Nanobody edits against a Rhizobium winged helix-turn-helix domain-containing protein

Target sequence: MSFDEKPVRIDVVPKFKLTVDHSAHAVWVDHPTGSKVLNLTRMEFKLVDCMARHPGRMYERDELIAYCCPESETLHRTIDSHMSNLRSELAAAGARCLLVTVWGSGYKLDIETGVYFVSPRG

Starting nanobody (VHH) sequence: EVQLVESGGGLVQPGGSLRLSCTTSTSLSSVLYVGWYRQAPGKQRELVASILSNGETNYADSMKGRFTISRDNARNTVFLEMNNLTTEDTAVYYCNAIARLSDGTFKAYWGQGTQVTVSS

Computed backbone of the complex, before any changes:
């Protein structure tokens, strides 16, 4: 039996801002030293958008499916695959610590500096 | 491949003004974010100002009121107007942009930087 769910390593306590742009369907991380874009699928964008609306809130897999994946065919394994891809994109952006796996339950977006949503014009 | 070309740097006396330009090789309609950053010798690079595709701007607290960021879509250029400069504004200024590529993905790009020197 493997309990090899590795905790997110926080090497530094960084000051991040996460920006979600609904017009472009784009997400990026604002570091004090530069911006880093996440290349997300449509589903991964919806998952980040959902979690970013309530930073620090834990979401169970069923809850994520119900809110973010209107197609009833989505499975827990599919959510875990999307979260793995999201974690990889966050790691490449130097922001691995933002996506936290809550042992046995689900996921949360753990951001202290907040989230900014870019609204469409009009 | 998107290229960013910075210009407008140079030597200026304290209290003077400069306008920096960041010209993109792609249409600004494809550019979601442009940020101006600066790095003085021995210091960390820091955000000065940024502008989003919807025109919203953000300024570092220390720059507020002295610097203005704007965009000119016809010229594919983002400007940074710097007024009332002091020696503490001496740095290399970098343009950073997030652009949509033809395959629909996004990528961040950096210019090579332009030197601003404030000296009497």
């Amino acid at each position: 039996m493997s309990f090899d769910e590795k905790p997110v390593r926080i090497d530094v306590v960084p000051k991040f801002k996460l920006t979600v742009d609904h017009s472009a369907h784009a997400v990026w991380v604002d570091h004090p030293t530069g911006s880093k874009v996440l290349n997300l699928t449509r589903m991964e964008f919806k998952l980040v958008d959902c979690m970013a609306r309530h930073p620090g809130r834990m979401y169970e897999r069923d809850e994520l499916i119900a809110y973010c994946c209107p197609e009833s065919e989505t499975l827990h394994r599919t959510i875990d695959s999307h979260m793995s891809n999201l974690r990889s994109e966050l790691a490449a952006a130097g922001a691995r610590c933002l996506l936290v796996t809550v042992w046995g339950s689900g996921y949360k977006l753990d951001i202290e500096t907040g989230v900014y949503f870019v609204s469409p014009r009009g | 491949e998107v290229q960013l070309v910075e210009s407008g740097g140079g030597l200026v006396q304290p209290g003077g003004s400069l306008r920096l330009s960041c010209t993109t090789s792609t249409s600004l309609s494809s550019v979601l974010y442009v940020g101006w950053y600066r790095q003085a010798p021995g210091k960390q690079r820091e955000l000065v100002a940024s502008i989003l595709s919807n025109g919203e701007t953000n300024y570092a607290d220390s720059m507020k009121g002295r610097f203005t960021i704007s965009r000119d879509n016809a010229r594919n250029t983002v400007f940074l107007e710097m007024n009332n400069l002091t020696t503490e504004d001496t740095a290399v200024y970098y343009c950073n942009a997030i652009a949509r590529l033809s395959d629909g993905t996004f990528k961040a790009y950096w210019g090579q930087g332009t030197q601003v020197t404030v000296s009497s």

The site lay on the target's strands and adjoining loops. The nanobody's Leu32 and Tyr33 (CDR1) and Ile98 (CDR3) gathered around the target's Trp28, while Phe106 (CDR3) covered Ala24, Ala26 and Val37. In CDR2, Leu52 and Glu56 met the target's Tyr116, and framework residues held the target loop from Pro32 to Gly34. Numbering is sequential along each chain and follows no antibody scheme. All structures and outcomes here were computed, and real binding may differ.

Leu52→Val, in CDR2, was predicted to improve binding greatly. Leucine had rested on the target's Tyr116, whereas valine packed against Trp28 and Val118. Its neighbours gained contacts too: Ser53 hydrogen-bonded to the target's Asp21, Asn54 touched Val118, and Glu56 bonded to Ser119. The shorter, branched side chain may have let the loop settle against the target. This variant became the running best.

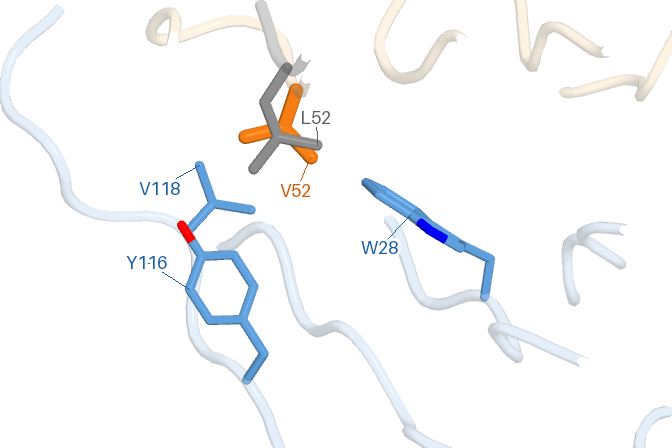
Leu52→Val beside the target's Trp28, Tyr116 and Val118, with the old side chain gray, the new one orange and target residues blue. These views use one predicted model apiece and draw its polar contacts as dashes; the text follows the consensus of the predictions, so the two can differ.

Leu32→Ala, Glu56→Asp, Arg100→Asp and Phe106→Gln together were predicted to bind far worse and were dropped. The model could not place this variant with confidence. Leu32 and Phe106 had supplied nonpolar packing, Glu56 had bonded to the target's Tyr116 and Ser119, and Arg100 in CDR3 to the backbone of Ala24. Less hydrophobic cover was a plausible cause, though no edit could be singled out.

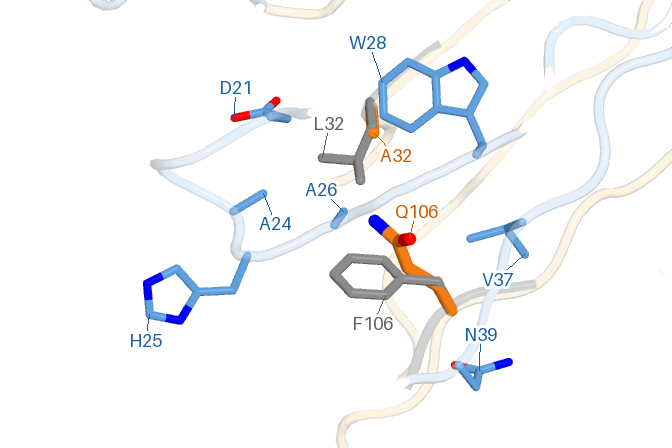
Phe106→Gln and Leu32→Ala, laid onto the earlier design's pose, near the target's Ala24, Ala26, Trp28 and Val37.

With Asn54→Glu in CDR2, the nanobody came out far behind in the prediction, without a reliable pose. Asparagine had packed on the target's Val118 and hydrogen-bonded to the backbone of Ser119. Glutamate is longer, charged and unable to donate a side-chain hydrogen bond, any of which could have spoiled that fit. Asn54 stayed.

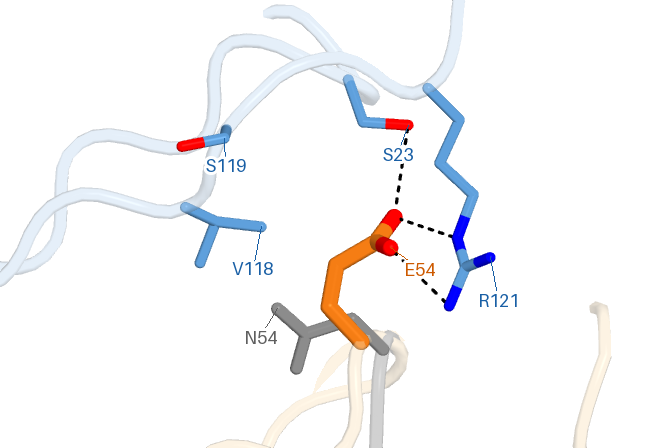
Asn54→Glu with the target's Val118, Ser119 and Arg121.

Ser53→Arg, also in CDR2, was predicted to impair binding. Serine's hydrogen bond to the target's Asp21 gave way to a salt bridge with the same residue and a hydrogen bond to Ser23. These contacts looked favorable and did not explain the result, a reminder that a new salt bridge need not improve a design. The running best was unchanged.

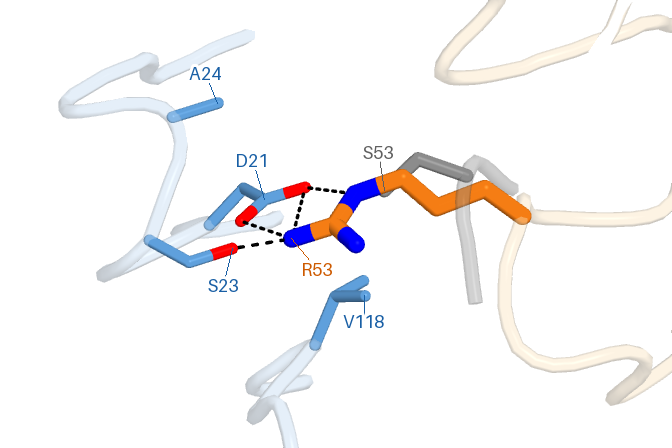
Ser53→Arg next to the target's Asp21 and Ser23.

Tyr33→Val in CDR1 was predicted to be strongly deleterious and was set aside. The tyrosine had lain against the target's Trp28 and Ser35, and with valine the model found no dependable arrangement. Valine was probably too short to reach across this part of the site.

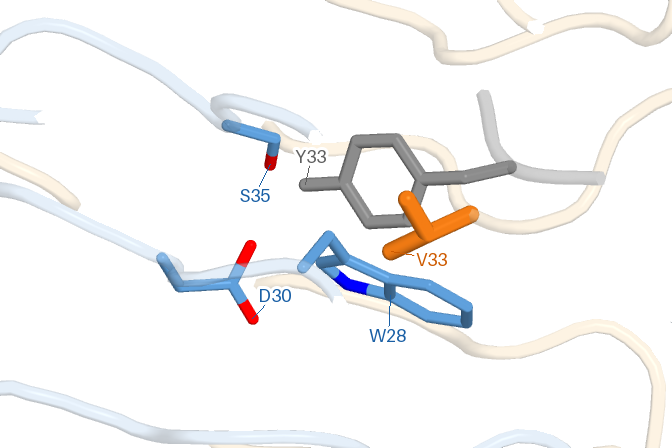
Tyr33→Val facing the target's Trp28, Asp30 and Ser35.

A variant with Ser53→Val, Glu56→Thr and Asn96→Arg was predicted to bind much worse, and its pose was uncertain. All the replaced residues had made hydrogen bonds to the target: Ser53 to Asp21, Glu56 to Tyr116 and Ser119, and Asn96 in CDR3 to the side chain and backbone of Ser35. Valine cannot make such a bond, threonine has less reach, and arginine may have been too bulky. None was kept.

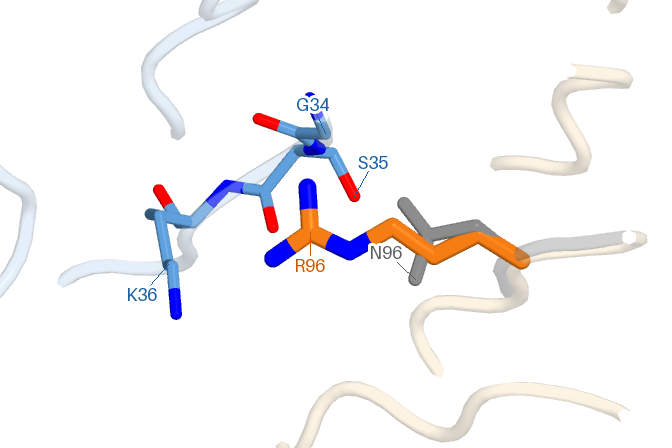
Asn96→Arg, overlaid on the earlier design's pose, by the target's Gly34, Ser35 and Lys36.

Val52→Thr, Asn54→Arg and Asn96→Arg were together predicted to impair binding severely, leaving no trustworthy pose. Threonine resembles valine in shape but would bring a hydroxyl to the nonpolar patch of the target's Trp28 and Val118. The arginines replaced compact residues bonded to the backbone at Ser119 and Ser35. Any of these could have been responsible, and the Val52 design remained the running best.

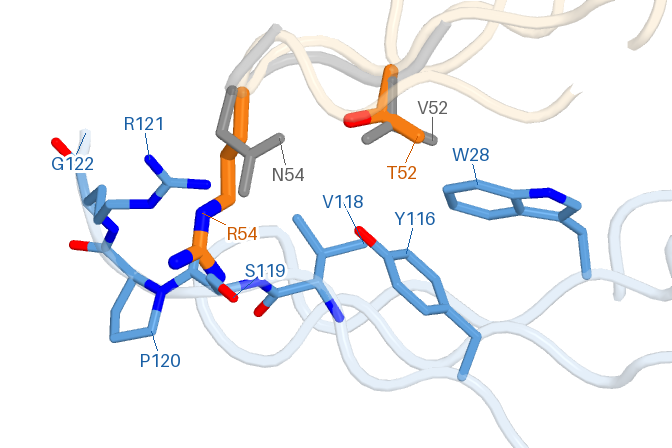
Asn54→Arg and Val52→Thr, set on the earlier design's pose, with the target's Trp28, Tyr116, Val118 and Ser119.

The combination of Tyr33→Lys, Ser53→Arg and Ala108→Asp came out ahead in the prediction. Lys33 still packed on the target's Trp28, and it formed a salt bridge with Asp30 and a hydrogen bond with Ser35. Lysine's long carbon chain apparently offered the reach that valine lacked. In CDR3, Ala108 had only grazed the target's Ser35 and Val37, but Asp108 lay against Lys36, paired with its charge and bonded to the backbone of Val37. Arg53 again engaged Asp21 and Ser23, while Asn96 lost its bond to the Ser35 side chain.

Since Ser53→Arg alone had been unfavorable, the gain probably came from Lys33, Asp108 or both, although neither was tried separately. All three edits passed into the new running best.

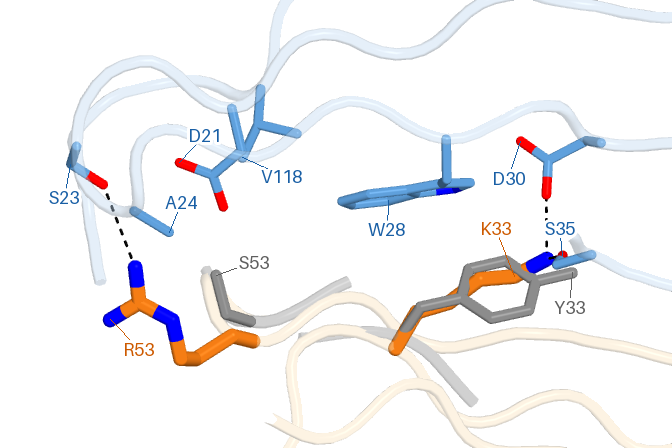
Tyr33→Lys and Ser53→Arg among the target's Asp21, Ser23, Trp28, Asp30 and Ser35.

Val52→Phe, Asn96→Lys and Lys107→Asp fell far behind in the prediction and were discarded. No convincing pose emerged. A phenyl ring may have crowded the spot where valine met the target's Val118, and lysine at 96 would sit near the target's own positively charged Lys36. Lys107 in CDR3 had only brushed the target's Val37, so it had little direct contact to lose.

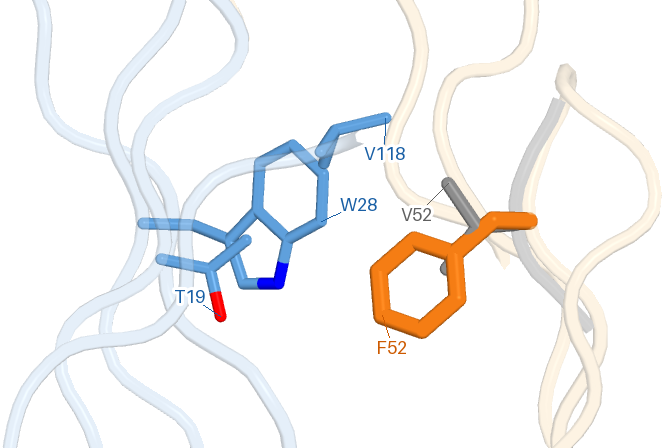
Val52→Phe, superposed on the earlier design's pose, near the target's Thr19, Trp28 and Val118.

Lys33→Arg, Val52→Pro and Phe106→Met were jointly predicted to be highly deleterious, with no well-defined complex. Arginine kept the charge that had paired with the target's Asp30 but had a broader tip. Proline would constrain the CDR2 backbone near Val118, and methionine swapped the flat ring on Ala26 and Val37 for a flexible chain. The running best stood.

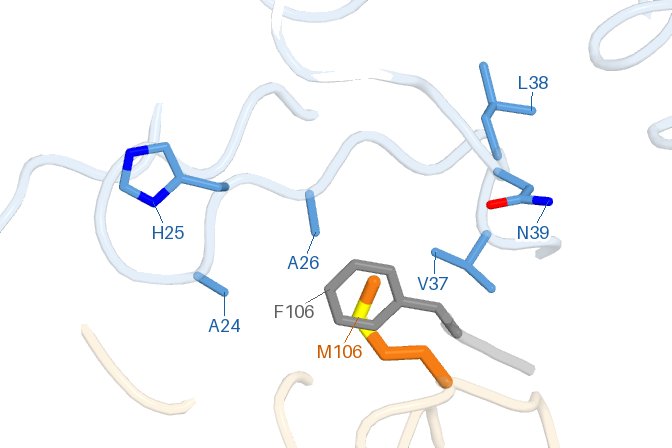
Phe106→Met against the target's Ala26, Val37 and Asn39.

Val52→Pro by itself was predicted to bind far worse and was not retained. Proline made no lasting contact where valine had packed on the target's Val118. Although Phe106 gained a contact with Ala24, the nanobody lost Arg53's salt bridge to Asp21, Glu56's bond to Tyr116 and Asn96's bond to the Ser35 backbone. These scattered losses suggested that proline distorted CDR2 and shifted the whole binder. This edit could have sufficed to explain the previous variant's result, leaving Arg33 and Met106 unresolved.

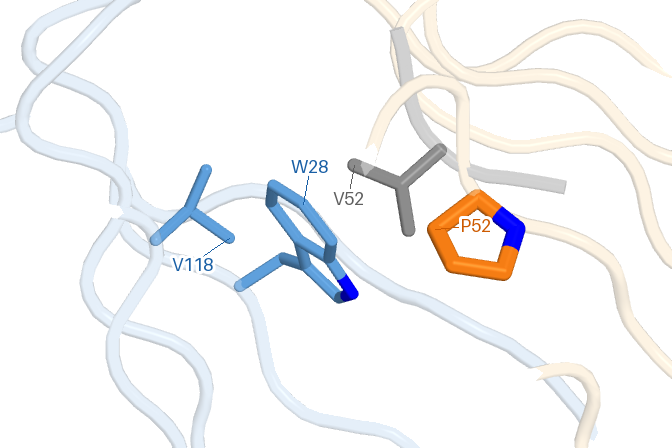
Val52→Pro beside the target's Trp28 and Val118.

Together, Glu56→Asp, Ile98→Val, Thr105→Glu and Phe106→Asp were predicted to impair binding heavily. Val98 preserved isoleucine's packing on the target's Trp28 and Val37, but Asp56 lost the bonds to Tyr116 and Ser119. Glu105 in CDR3 held no persistent contact where threonine had skimmed Asn39. Asp106 scarcely reached Ala26, Val37 and Asn39, and its backbone bond to Asn39 was gone. A small charged group on that nonpolar surface was the likeliest culprit. The edits were dropped.

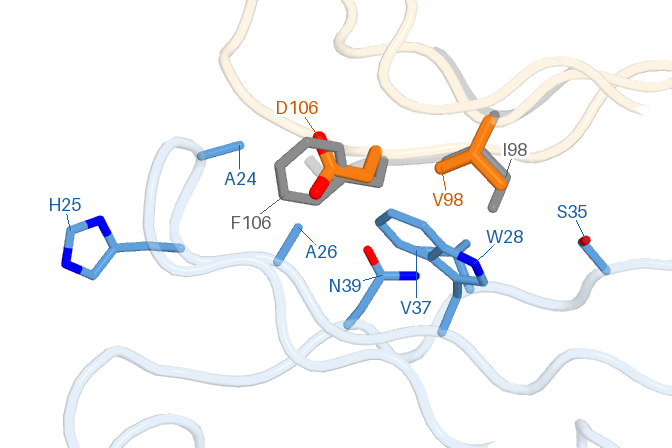
Phe106→Asp and Ile98→Val with the target's Ala26, Trp28, Val37 and Asn39.

Leu32→Phe, Ile98→Val and Phe106→Tyr came out far behind in the prediction, and the model settled on no clear pose. Positions 32 and 98 had both packed on the target's Trp28, so enlarging one and trimming the other may have upset the fit around its ring. Tyrosine also added a hydroxyl near Ala26 and Val37. The running best did not change.

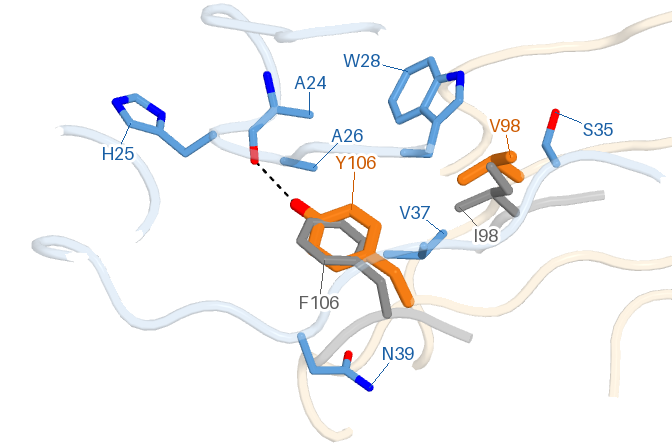
Phe106→Tyr and Ile98→Val near the target's Ala26, Trp28 and Val37.

The variant carrying Leu32→Phe, Ile98→Tyr and Thr105→Val was predicted to bind much worse and was left behind. Its placement was unreliable. Aromatic rings replaced both aliphatic side chains on the target's Trp28 and may have overfilled the space. Thr105 had hardly met the target's Asn39, making its replacement a less likely cause.

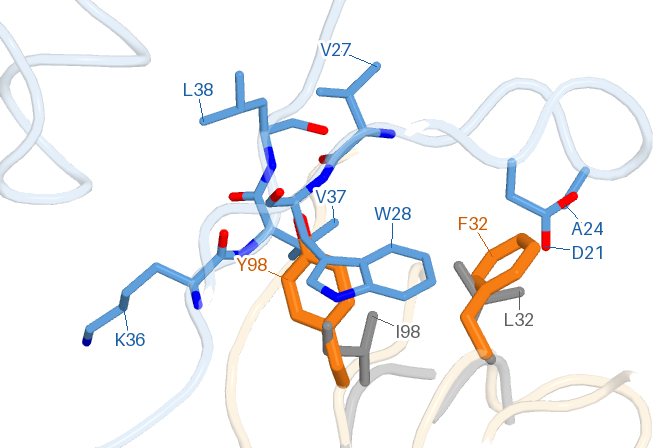
Ile98→Tyr and Leu32→Phe, laid over the earlier design's pose, around the target's Ala24, Trp28 and Val37.

Ser30→Arg, Leu32→Ile, Val52→Ile and Glu56→Asp were predicted to be beneficial as a set and gave the new running best. Ile32 kept leucine's contact with the target's Trp28 and added Ala24, while Ile52 packed on Trp28 and Tyr116 in place of Val118. Asp56 bonded to Tyr116 but not Ser119, and position 30 in CDR1 had no stable target contact before or after. Arg53 lost its links to Asp21 and Ser23, and Asn54 its packing on Val118. Closer packing around Trp28 may have outweighed these losses, but no edit was isolated. Asp56, present in earlier losing variants, was evidently tolerated in this setting.

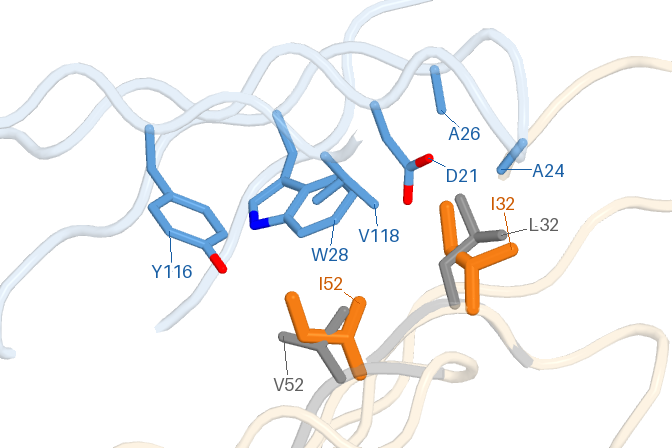
Leu32→Ile and Val52→Ile with the target's Ala24, Trp28, Tyr116 and Val118.

That variant was the best overall, with a confidently modelled interface and far better predicted binding than the start. It carried Ser30→Arg, Leu32→Ile, Tyr33→Lys, Leu52→Ile, Ser53→Arg, Glu56→Asp and Ala108→Asp.

Final sequence: EVQLVESGGGLVQPGGSLRLSCTTSTSLSRVIKVGWYRQAPGKQRELVASIIRNGDTNYADSMKGRFTISRDNARNTVFLEMNNLTTEDTAVYYCNAIARLSDGTFKDYWGQGTQVTVSS

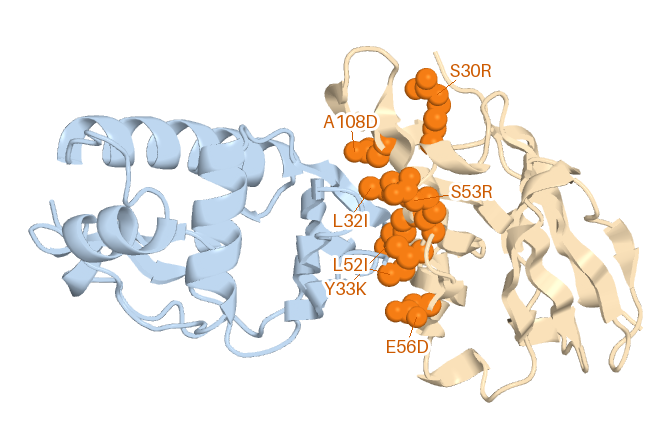
The whole final complex, with the target pale blue, the binder pale orange and side chains that differ from the start as orange spheres.

For this target, the predictions favored medium-sized, branched aliphatic side chains around its Trp28: isoleucine or leucine at binder position 32, valine or isoleucine at 52, and isoleucine at 98. Phe106 covered the target's Ala26 and Val37. At the edges, the favored design placed Lys33 against the target's Asp30, Asp108 against Lys36, an acidic residue at 56 against Tyr116, and the compact Asn96 against the Ser35 backbone. Arg100 bonded to the backbone of Ala24, and the unedited framework residues Tyr37, Gln44, Arg45, Leu47 and Trp110 held the target loop from Pro32 to Gly34.

The clearest things to avoid, each disfavored by the predictions as a single edit, were proline at 52, valine at 33 and glutamate at 54. Arginine at 53 was also unfavorable alone and had lost its target contacts by the end. Aromatics at 32, 52 or 98, long basic residues at 96 and replacements for Phe106 appeared only in losing combinations, so the predictions argued against them less directly.